Student: How does a binder hold a surface where acidic glutamates sit among greasy leucines and methionines on one helix, with a proline and an arginine on loops nearby? It has to satisfy charge and bury oil at once. The target is a response regulator from Roseobacteraceae, and the binder is a nanobody. Both are numbered sequentially along the chains shown here.
Target sequence: MEAEKTTAARPSRPLVLVVDDEALLAMELEMVLDEAGFEVLGPAGSVSDALALIGGEHIDAAVLDVNLHDERSDDIADSLEACDVPFVFLTGHTREALPERHRHRPLIAKPFRESELLGHINSLVAQRSEQVS
Starting nanobody: EVQLVESGGGLVQAGESLRLSCAASGSISDSFFAGWYRQPPGKQREGVAAISRLGNTKYAESVKGRFAISKANAKNTVYLQMNSLRPEDTAVYYCKVEEDGRVYWGQGTQVTVSS

Modelled complex:
Amino acid sequence: MEAEKTTAARPSRPLVLVVDDEALLAMELEMVLDEAGFEVLGPAGSVSDALALIGGEHIDAAVLDVNLHDERSDDIADSLEACDVPFVFLTGHTREALPERHRHRPLIAKPFRESELLGHINSLVAQRSEQVS
Amino acid sequence: EVQLVESGGGLVQAGESLRLSCAASGSISDSFFAGWYRQPPGKQREGVAAISRLGNTKYAESVKGRFAISKANAKNTVYLQMNSLRPEDTAVYYCKVEEDGRVYWGQGTQVTVSS
Repeated sequence: MEAEKTTAARPSRPLVLVVDDEALLAMELEMVLDEAGFEVLGPAGSVSDALALIGGEHIDAAVLDVNLHDERSDDIADSLEACDVPFVFLTGHTREALPERHRHRPLIAKPFRESELLGHINSLVAQRSEQVS
Repeated sequence: EVQLVESGGGLVQAGESLRLSCAASGSISDSFFAGWYRQPPGKQREGVAAISRLGNTKYAESVKGRFAISKANAKNTVYLQMNSLRPEDTAVYYCKVEEDGRVYWGQGTQVTVSS
């Protein structure tokens, strides 16, 4: 009989990057994701902060606001794509406002619905797991 | 059909307190997310406080320790207790209520804090 101590499998909370510069909306996103069982990276409110986080962590999915102050999130989206991190855009505008090279990405309209957000995040996390296998 | 009615705003002196209320009229579930936003004069709207469906709270750094958000689920009402008010808290305050699949906004209530 093997007597090895078995540590109960600890659920790994998928890590979700949140990029949005509106502090309370970022809090809302963080609260919804945390309560649904995800760990939140960030929230990051600038392009430079978001890029630094992408370079330092294994990220399972991301939620990305289209605009951050006067900057567009194009560079962040490009970095996520280069790291094979699936993501969804959050925007107050139509799909035509997305960067052209990312216009095929999933999109959530502001104000977001919790069920729509979580549906997208679950799908992205599943997509990421298939990539890593 | 659901309307949010804010109340409790007004003119106060610095250091005083106000309590804002936001009541949903009409049929709404007992479980909801809520938040308060404010728009200071000549500035963009900013988030103030949020309360999750589970009752967890978060606050903007500028109001931590002075403001408290709460809700009465049975009354479909959310509150914002604002203590130690400062002139920079002067703004129109809006409430937002979310129930699964629906989002409601109030029309706003003015809070003016004189020095």

Tutor: Keep one caution in mind. Nothing here has been measured in a lab: the structures are computed, and each effect is called from a structure prediction model's interface score.

Student: Start with G101R plus V103E, both in the binder's CDR3. G101 makes a backbone H-bond to target R113, and V103 rests on target P111. Would you kindly tell me whether this variant is a gain or a loss for binding, in your view?

Tutor: Seemingly a gain, by prediction, so both substitutions enter the current lead. R101 now lies against target R113, and E103 keeps the contact with P111. Binder R53 also reaches target E114, where opposite charges probably help. The two changes came together, so neither earns the credit alone.

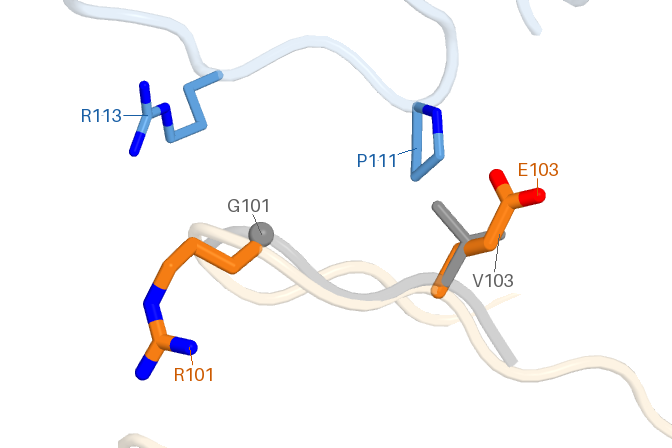
G101R and V103E near target P111 and R113, with old side chains gray, new ones orange and target residues blue; the old binder is laid onto the new pose. Here and below, any dashes link polar atoms that lie close in one sampled model; the text follows the consensus of the predictions, so the two can differ.

Student: Next is G35E in CDR1. G35 only grazes target L24. Determine whether binding rises after G35E.

Tutor: No, predicted binding falls, and by a lot, so G35 stays. The model can no longer place the binder with confidence. The likely reason is that a large, charged side chain suits neither the space glycine leaves nor a greasy leucine.

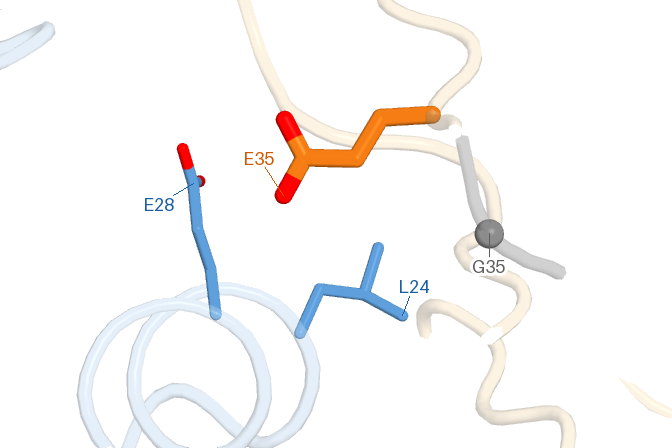
G35E, with target L24 and E28.

Student: Now a triple: F33S in CDR1, I51T in CDR2 and K96R in CDR3. F33 lies against target E28, I51 lightly meets M31, and K96 rests on L24. Could you possibly give me your verdict: a help, a hindrance, or neither for binding the target?

Tutor: A hindrance, and a large one as predicted; the current lead is unchanged. No reliable placement emerges, so there are no new contacts to read. Serine is far smaller than phenylalanine, and lost bulk may matter, but the three substitutions can't be separated.

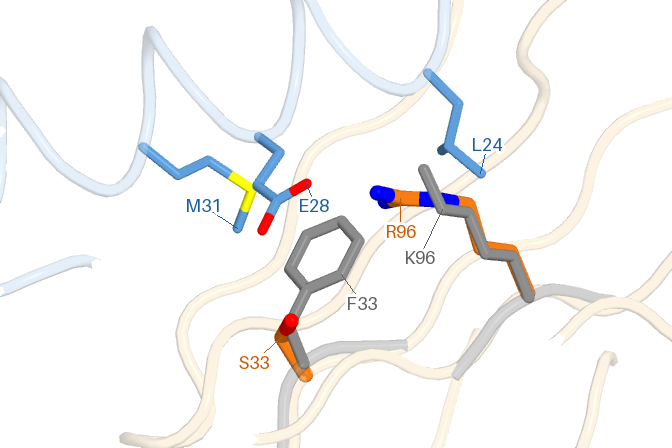
F33S and K96R near target L24, E28 and M31, with the variant laid onto the earlier design's pose.

Student: E98S changes one CDR3 residue. E98 sits close to target E28, negative beside negative. I'm worried E98S might wreck binding. Should I be?

Tutor: No, it is predicted to enhance it, and S98 joins the current lead. S98 touches E28 only lightly, while binder D100 now lies against target R113. Since this is a single substitution, the gain belongs to it, and relief of the repulsion between like charges is the likely cause.

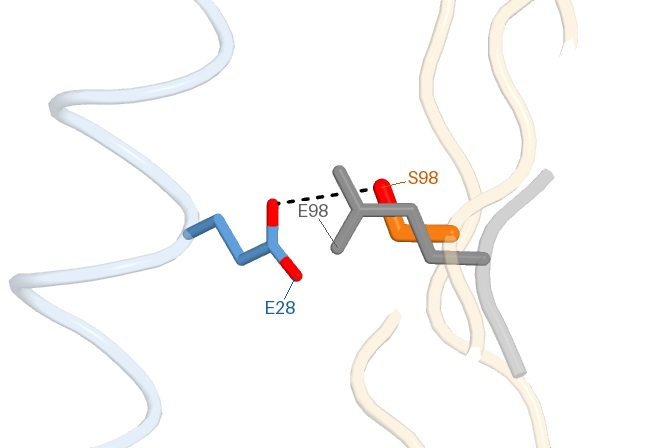
E98S beside target E28.

Student: Then L54R and Y59I in CDR2, with R101G in CDR3. L54 leans on target E35, and Y59 grazes M27. R101 pairs with target E116 but crowds R113, which has the same charge. Would you kindly tell me whether this variant is a gain or a loss for binding, in your view?

Tutor: Seemingly a gain, on the predictions, and all three are carried forward. R54 still covers E35 and now forms salt bridges with target E35 and E114. G101 shares a backbone-to-backbone H-bond with target F112, and binder N56 now packs against E35. I59 has no steady contact. The new charge pairs are a plausible reason, though the trio shares the credit.

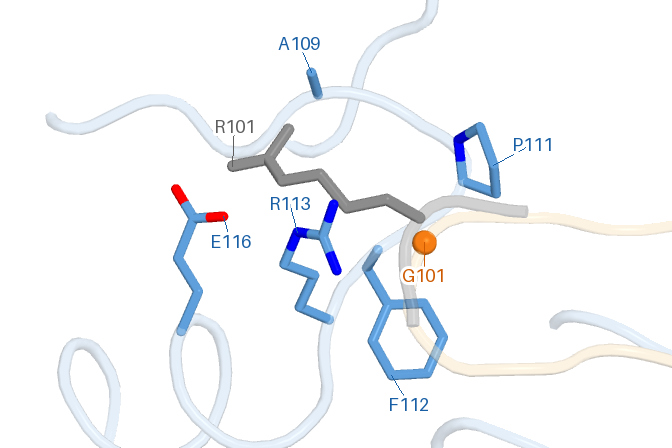
R101G, with target A109, P111, F112, R113 and E116.

Student: Against that lead, take F33Y in CDR1, R53G in CDR2 and G101A in CDR3. F33 touches target E28, R53 skims E114, and G101 has its backbone bond to F112. Determine whether binding rises after these three.

Tutor: No, it is predicted to fall sharply, so the current lead stands. Y33 actually gains contacts, with target E28, M31 and V32 plus an H-bond to E35. A101 keeps the bond to F112 and touches R113. But R54 loses its salt bridge with E114, N56 no longer packs on E35, and binder E103 comes near E28, which is also negative. Those electrostatic losses may outweigh the gains, though the contacts don't settle it.

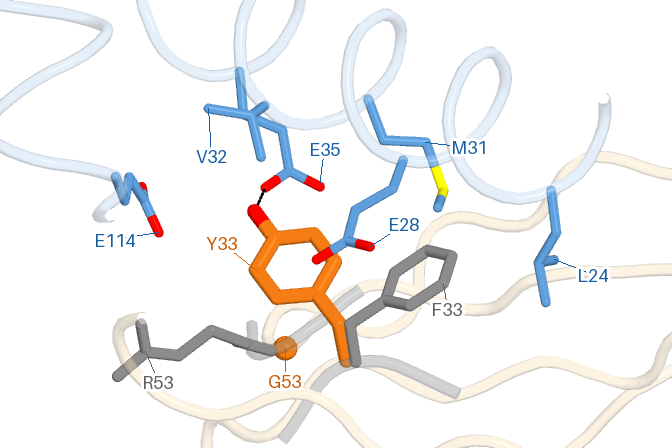
F33Y and R53G among target L24, E28, M31, V32, E35 and E114.

Student: What about F33Y with G35A, both in CDR1? F33 lies on target E28, and G35 brushes L24. Could you possibly give me your verdict: a help, a hindrance, or neither for binding the target?

Tutor: A hindrance, predicted to be severe, and neither is kept. The binder's placement becomes uncertain. Even alanine is bulkier than glycine, so crowding at 35 is possible, but F33Y came with it and the cause stays open.

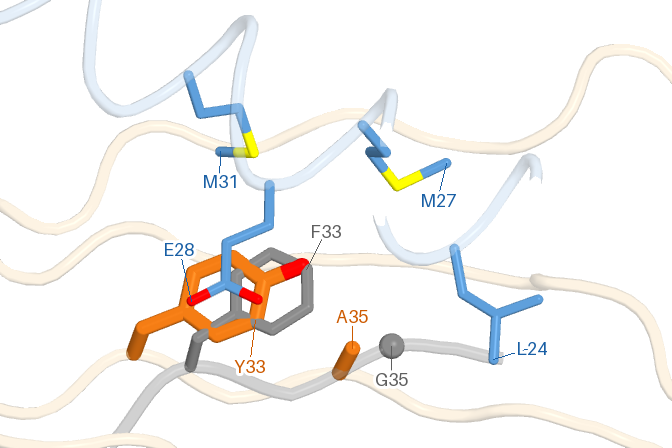
F33Y and G35A, with target L24, M27, E28 and M31.

Student: F33L, R54K and S98W span all three CDRs. F33 contacts target E28, R54 bridges E35 and E114, and S98 lightly meets E28. I'm worried this variant might wreck binding. Should I be?

Tutor: Yes, binding is predicted to worsen greatly, and the current lead holds. No dependable pose remains. Lysine keeps the positive charge at 54, so lost charge is an unlikely explanation. Tryptophan is much larger than serine and may not fit, but that is a guess about one of three changes.

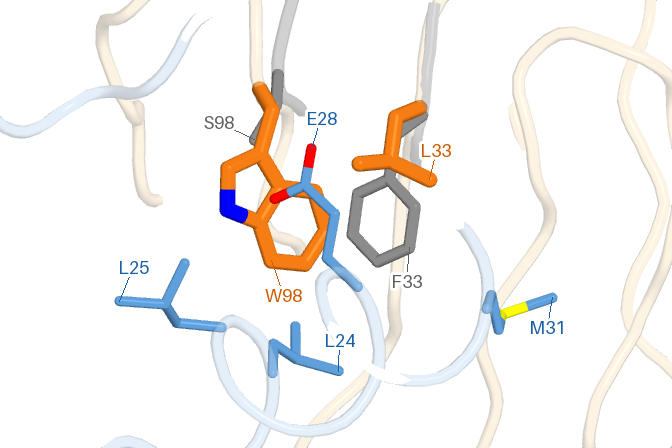
F33L and S98W near target L24, L25, E28 and M31, with the variant laid onto the earlier design's pose.

Student: R54Y in CDR2 comes with G101A in CDR3. R54 holds salt bridges to target E35 and E114, and G101 bonds to F112 through its backbone. Would you kindly tell me whether this variant is a gain or a loss for binding, in your view?

Tutor: Seemingly a loss, a plain one by prediction, and the current lead is kept. Y54 still covers E35, but both salt bridges go, and N56 loses its packing there. A101 retains the backbone bond and touches R113. Tyrosine has no positive charge to offer two glutamates, which probably explains much of the drop.

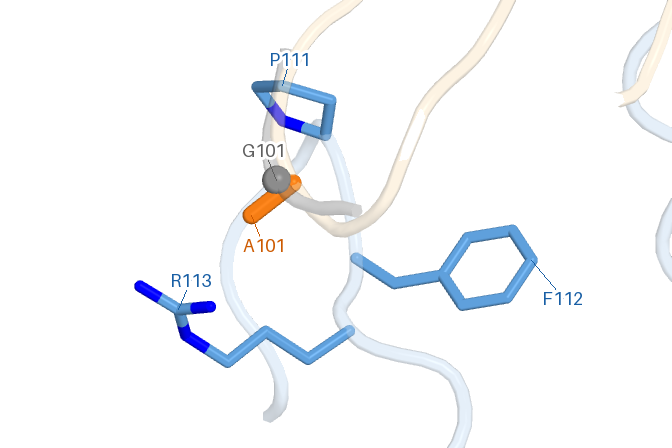
G101A beside target P111, F112 and R113.

Student: Consider F33L and G35L in CDR1. F33 sits on target E28, and G35 just reaches L24. Determine whether binding rises after this pair.

Tutor: No, it falls a long way in the prediction, and neither is adopted. L33 touches E28 and M31, L35 still only skims L24, and binder W105 now rests on L24. Meanwhile R54 loses both salt bridges and K58 loses M31. Added greasy contact probably doesn't repay the lost charge pairs.

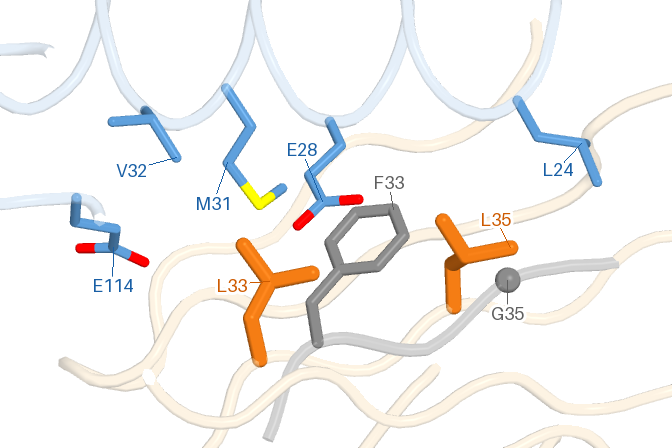
F33L and G35L, with target L24, E28, M31, V32 and E114.

Student: F33V in CDR1 joins D100W and G101L in CDR3. F33 touches target E28, and G101 bonds to F112's backbone. D100 does more: a salt bridge and a backbone H-bond to R113, packing there too, and a side-chain H-bond to E114's backbone. Could you possibly give me your verdict: a help, a hindrance, or neither for binding the target?

Tutor: A hindrance, and a large one on the model's evidence; the current lead remains. The new pose can't be trusted. Tryptophan carries no negative charge to pair with R113, a likely part of the loss, though three residues changed.

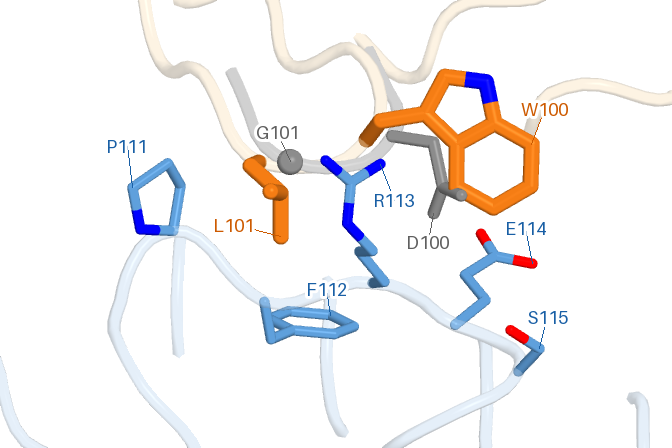
D100W and G101L near target P111, F112, R113, E114 and S115, with the variant laid onto the earlier design's pose.

Student: In CDR2, A50T and K58W. A50 rests on target M27. K58 covers M27, E30 and M31 and forms a salt bridge with E30. I'm worried this variant might wreck binding. Should I be?

Tutor: Yes, the predicted binding drops heavily, so A50 and K58 stay. The model finds no convincing arrangement. Tryptophan could cover methionine but can't pair its charge with E30, which may be the cost; A50T could contribute as well.

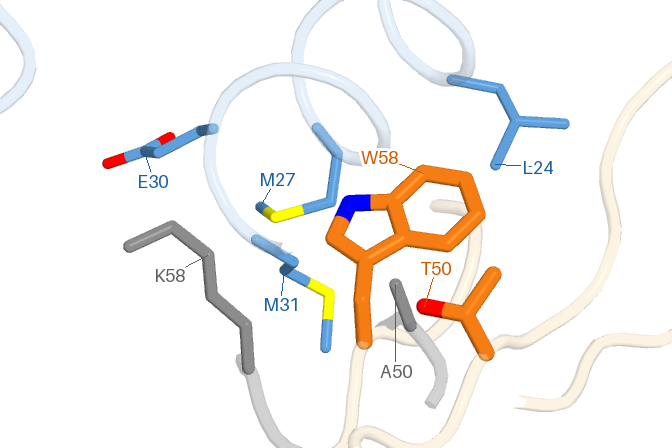
A50T and K58W, with target L24, M27, E30 and M31.

Student: F33R in CDR1 with E103M in CDR3. F33 lies on target E28, and E103 on P111. Would you kindly tell me whether this variant is a gain or a loss for binding, in your view?

Tutor: Seemingly a loss, and a large one as modelled; the current lead is untouched. Arginine beside a glutamate sounds attractive, yet the binder's position becomes unclear. Without a reliable pose, the contacts don't explain why.

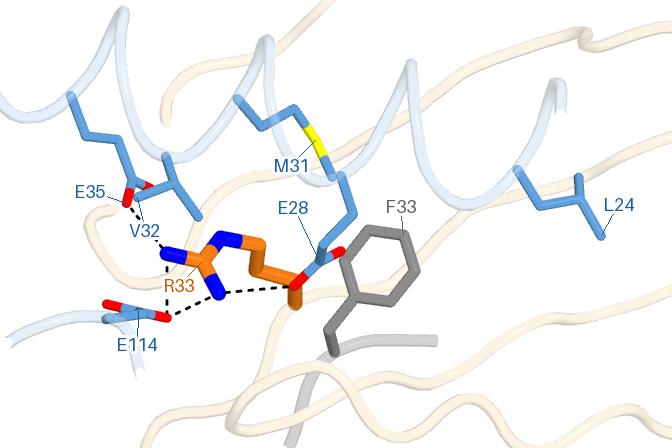
F33R among target L24, E28, M31, V32, E35 and E114.

Student: K58I in CDR2 comes with K96I and D100W in CDR3. K58 pairs with target E30, K96 rests on L24, and D100 pairs with R113. Determine whether binding rises after these three.

Tutor: No, it is expected to fall steeply, and none is carried forward. The pose is again unreliable. All three substitutions replace a charged residue with an uncharged one, so lost pairing with E30 and R113 is the likeliest reason, with no way to divide the blame.

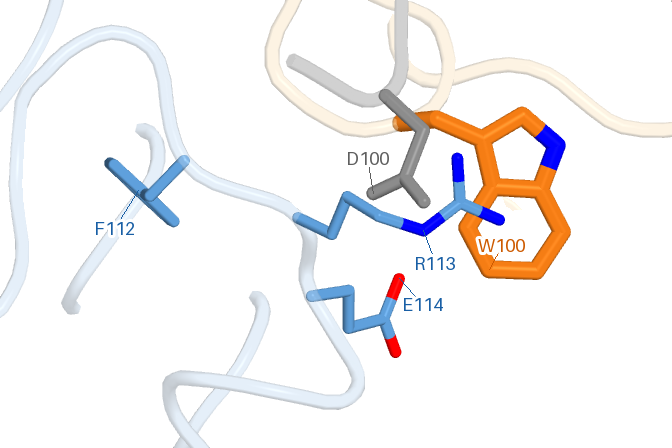
D100W beside target F112, R113 and E114.

Student: G35S in CDR1 with D100N in CDR3 looks gentler. G35 grazes target L24, while D100 has its salt bridge to R113 and its bond to E114's backbone. Could you possibly give me your verdict: a help, a hindrance, or neither for binding the target?

Tutor: A hindrance, with a large predicted loss, so the current lead stays. No firm placement survives. Asparagine is close to aspartate in size but neutral, so the missing charge opposite R113 may matter, though G35S may share the blame.

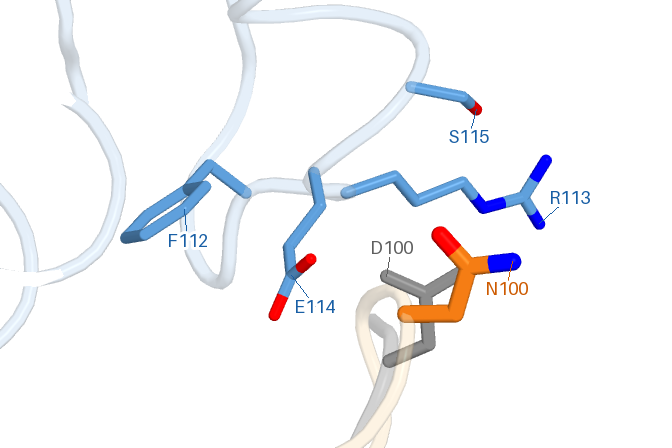
D100N, with target F112, R113, E114 and S115.

Student: K58H stands alone in CDR2. K58 touches target M27, E30 and M31 and pairs with E30. I'm worried K58H might wreck binding. Should I be?

Tutor: Yes, binding is predicted to worsen badly, and K58 is kept. H58 touches only M27. R54 also loses its bridges to E35 and E114, and N56 its packing on E35. Histidine is shorter than lysine and usually mostly neutral, so it probably can't replace the pairing with E30. Here the loss does belong to one substitution.

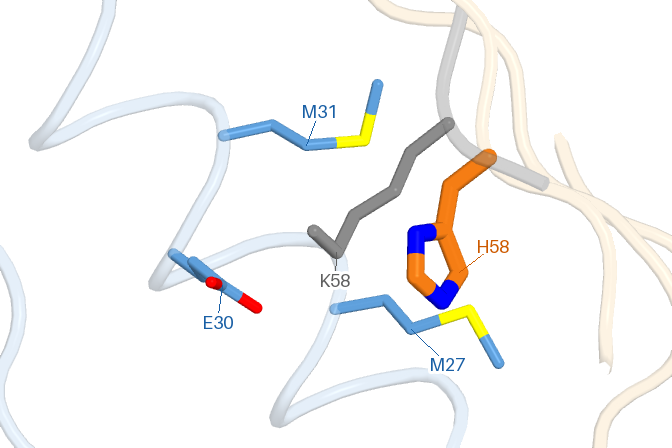
K58H beside target M27, E30 and M31.

Student: Last, F33R in CDR1 with R102W and E103S in CDR3. F33 sits on target E28, R102 skims P111, and E103 rests on P111. Would you kindly tell me whether this variant is a gain or a loss for binding, in your view?

Tutor: Seemingly a loss, again large by prediction, so the current lead is the overall best. The pose is too uncertain to assign a cause among the three. That best design carries L54R, Y59I, E98S and V103E, with G101 back to its starting glycine, and it is predicted to be far better than the start.

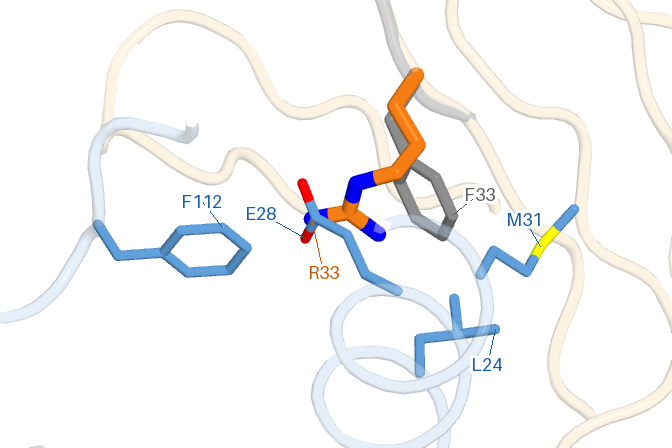
F33R near target L24, E28, M31 and F112, with the variant laid onto the earlier design's pose.

Student: Here is the sequence that emerges, and then my last question: what does this target want from a binder?
Final nanobody: EVQLVESGGGLVQAGESLRLSCAASGSISDSFFAGWYRQPPGKQREGVAAISRRGNTKIAESVKGRFAISKANAKNTVYLQMNSLRPEDTAVYYCKVSEDGREYWGQGTQVTVSS

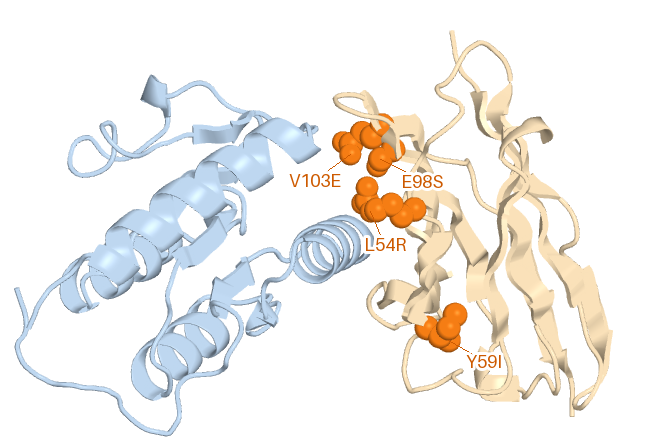
The whole final complex, target pale blue and binder pale orange, with side chains that differ from the start as orange spheres.

Tutor: The predictions favor positive charge facing the target's glutamates: K58 for E30, and R54 for E35 and E114. K58H fails alone; the evidence at 54 always comes with other changes. They favor negative D100 opposite target R113, since both W and N lose there, though in company. Near target E28, small, neutral S98 beats glutamate on its own, while W98 appears only in a losing trio.

Keep F33 against E28: S, Y, L, V and R all lose, never alone, so the reason stays open. Keep G35 bare: E fails by itself, and A, L and S fail in combinations. K96 on L24 and E103 on P111 also look worth keeping, with less certainty. Position 101 is unsettled, because arginine and then glycine each arrived in a winning group. Above all, avoid placing negative charge by E28, giving up the charge pairs, or trading them for greasy bulk.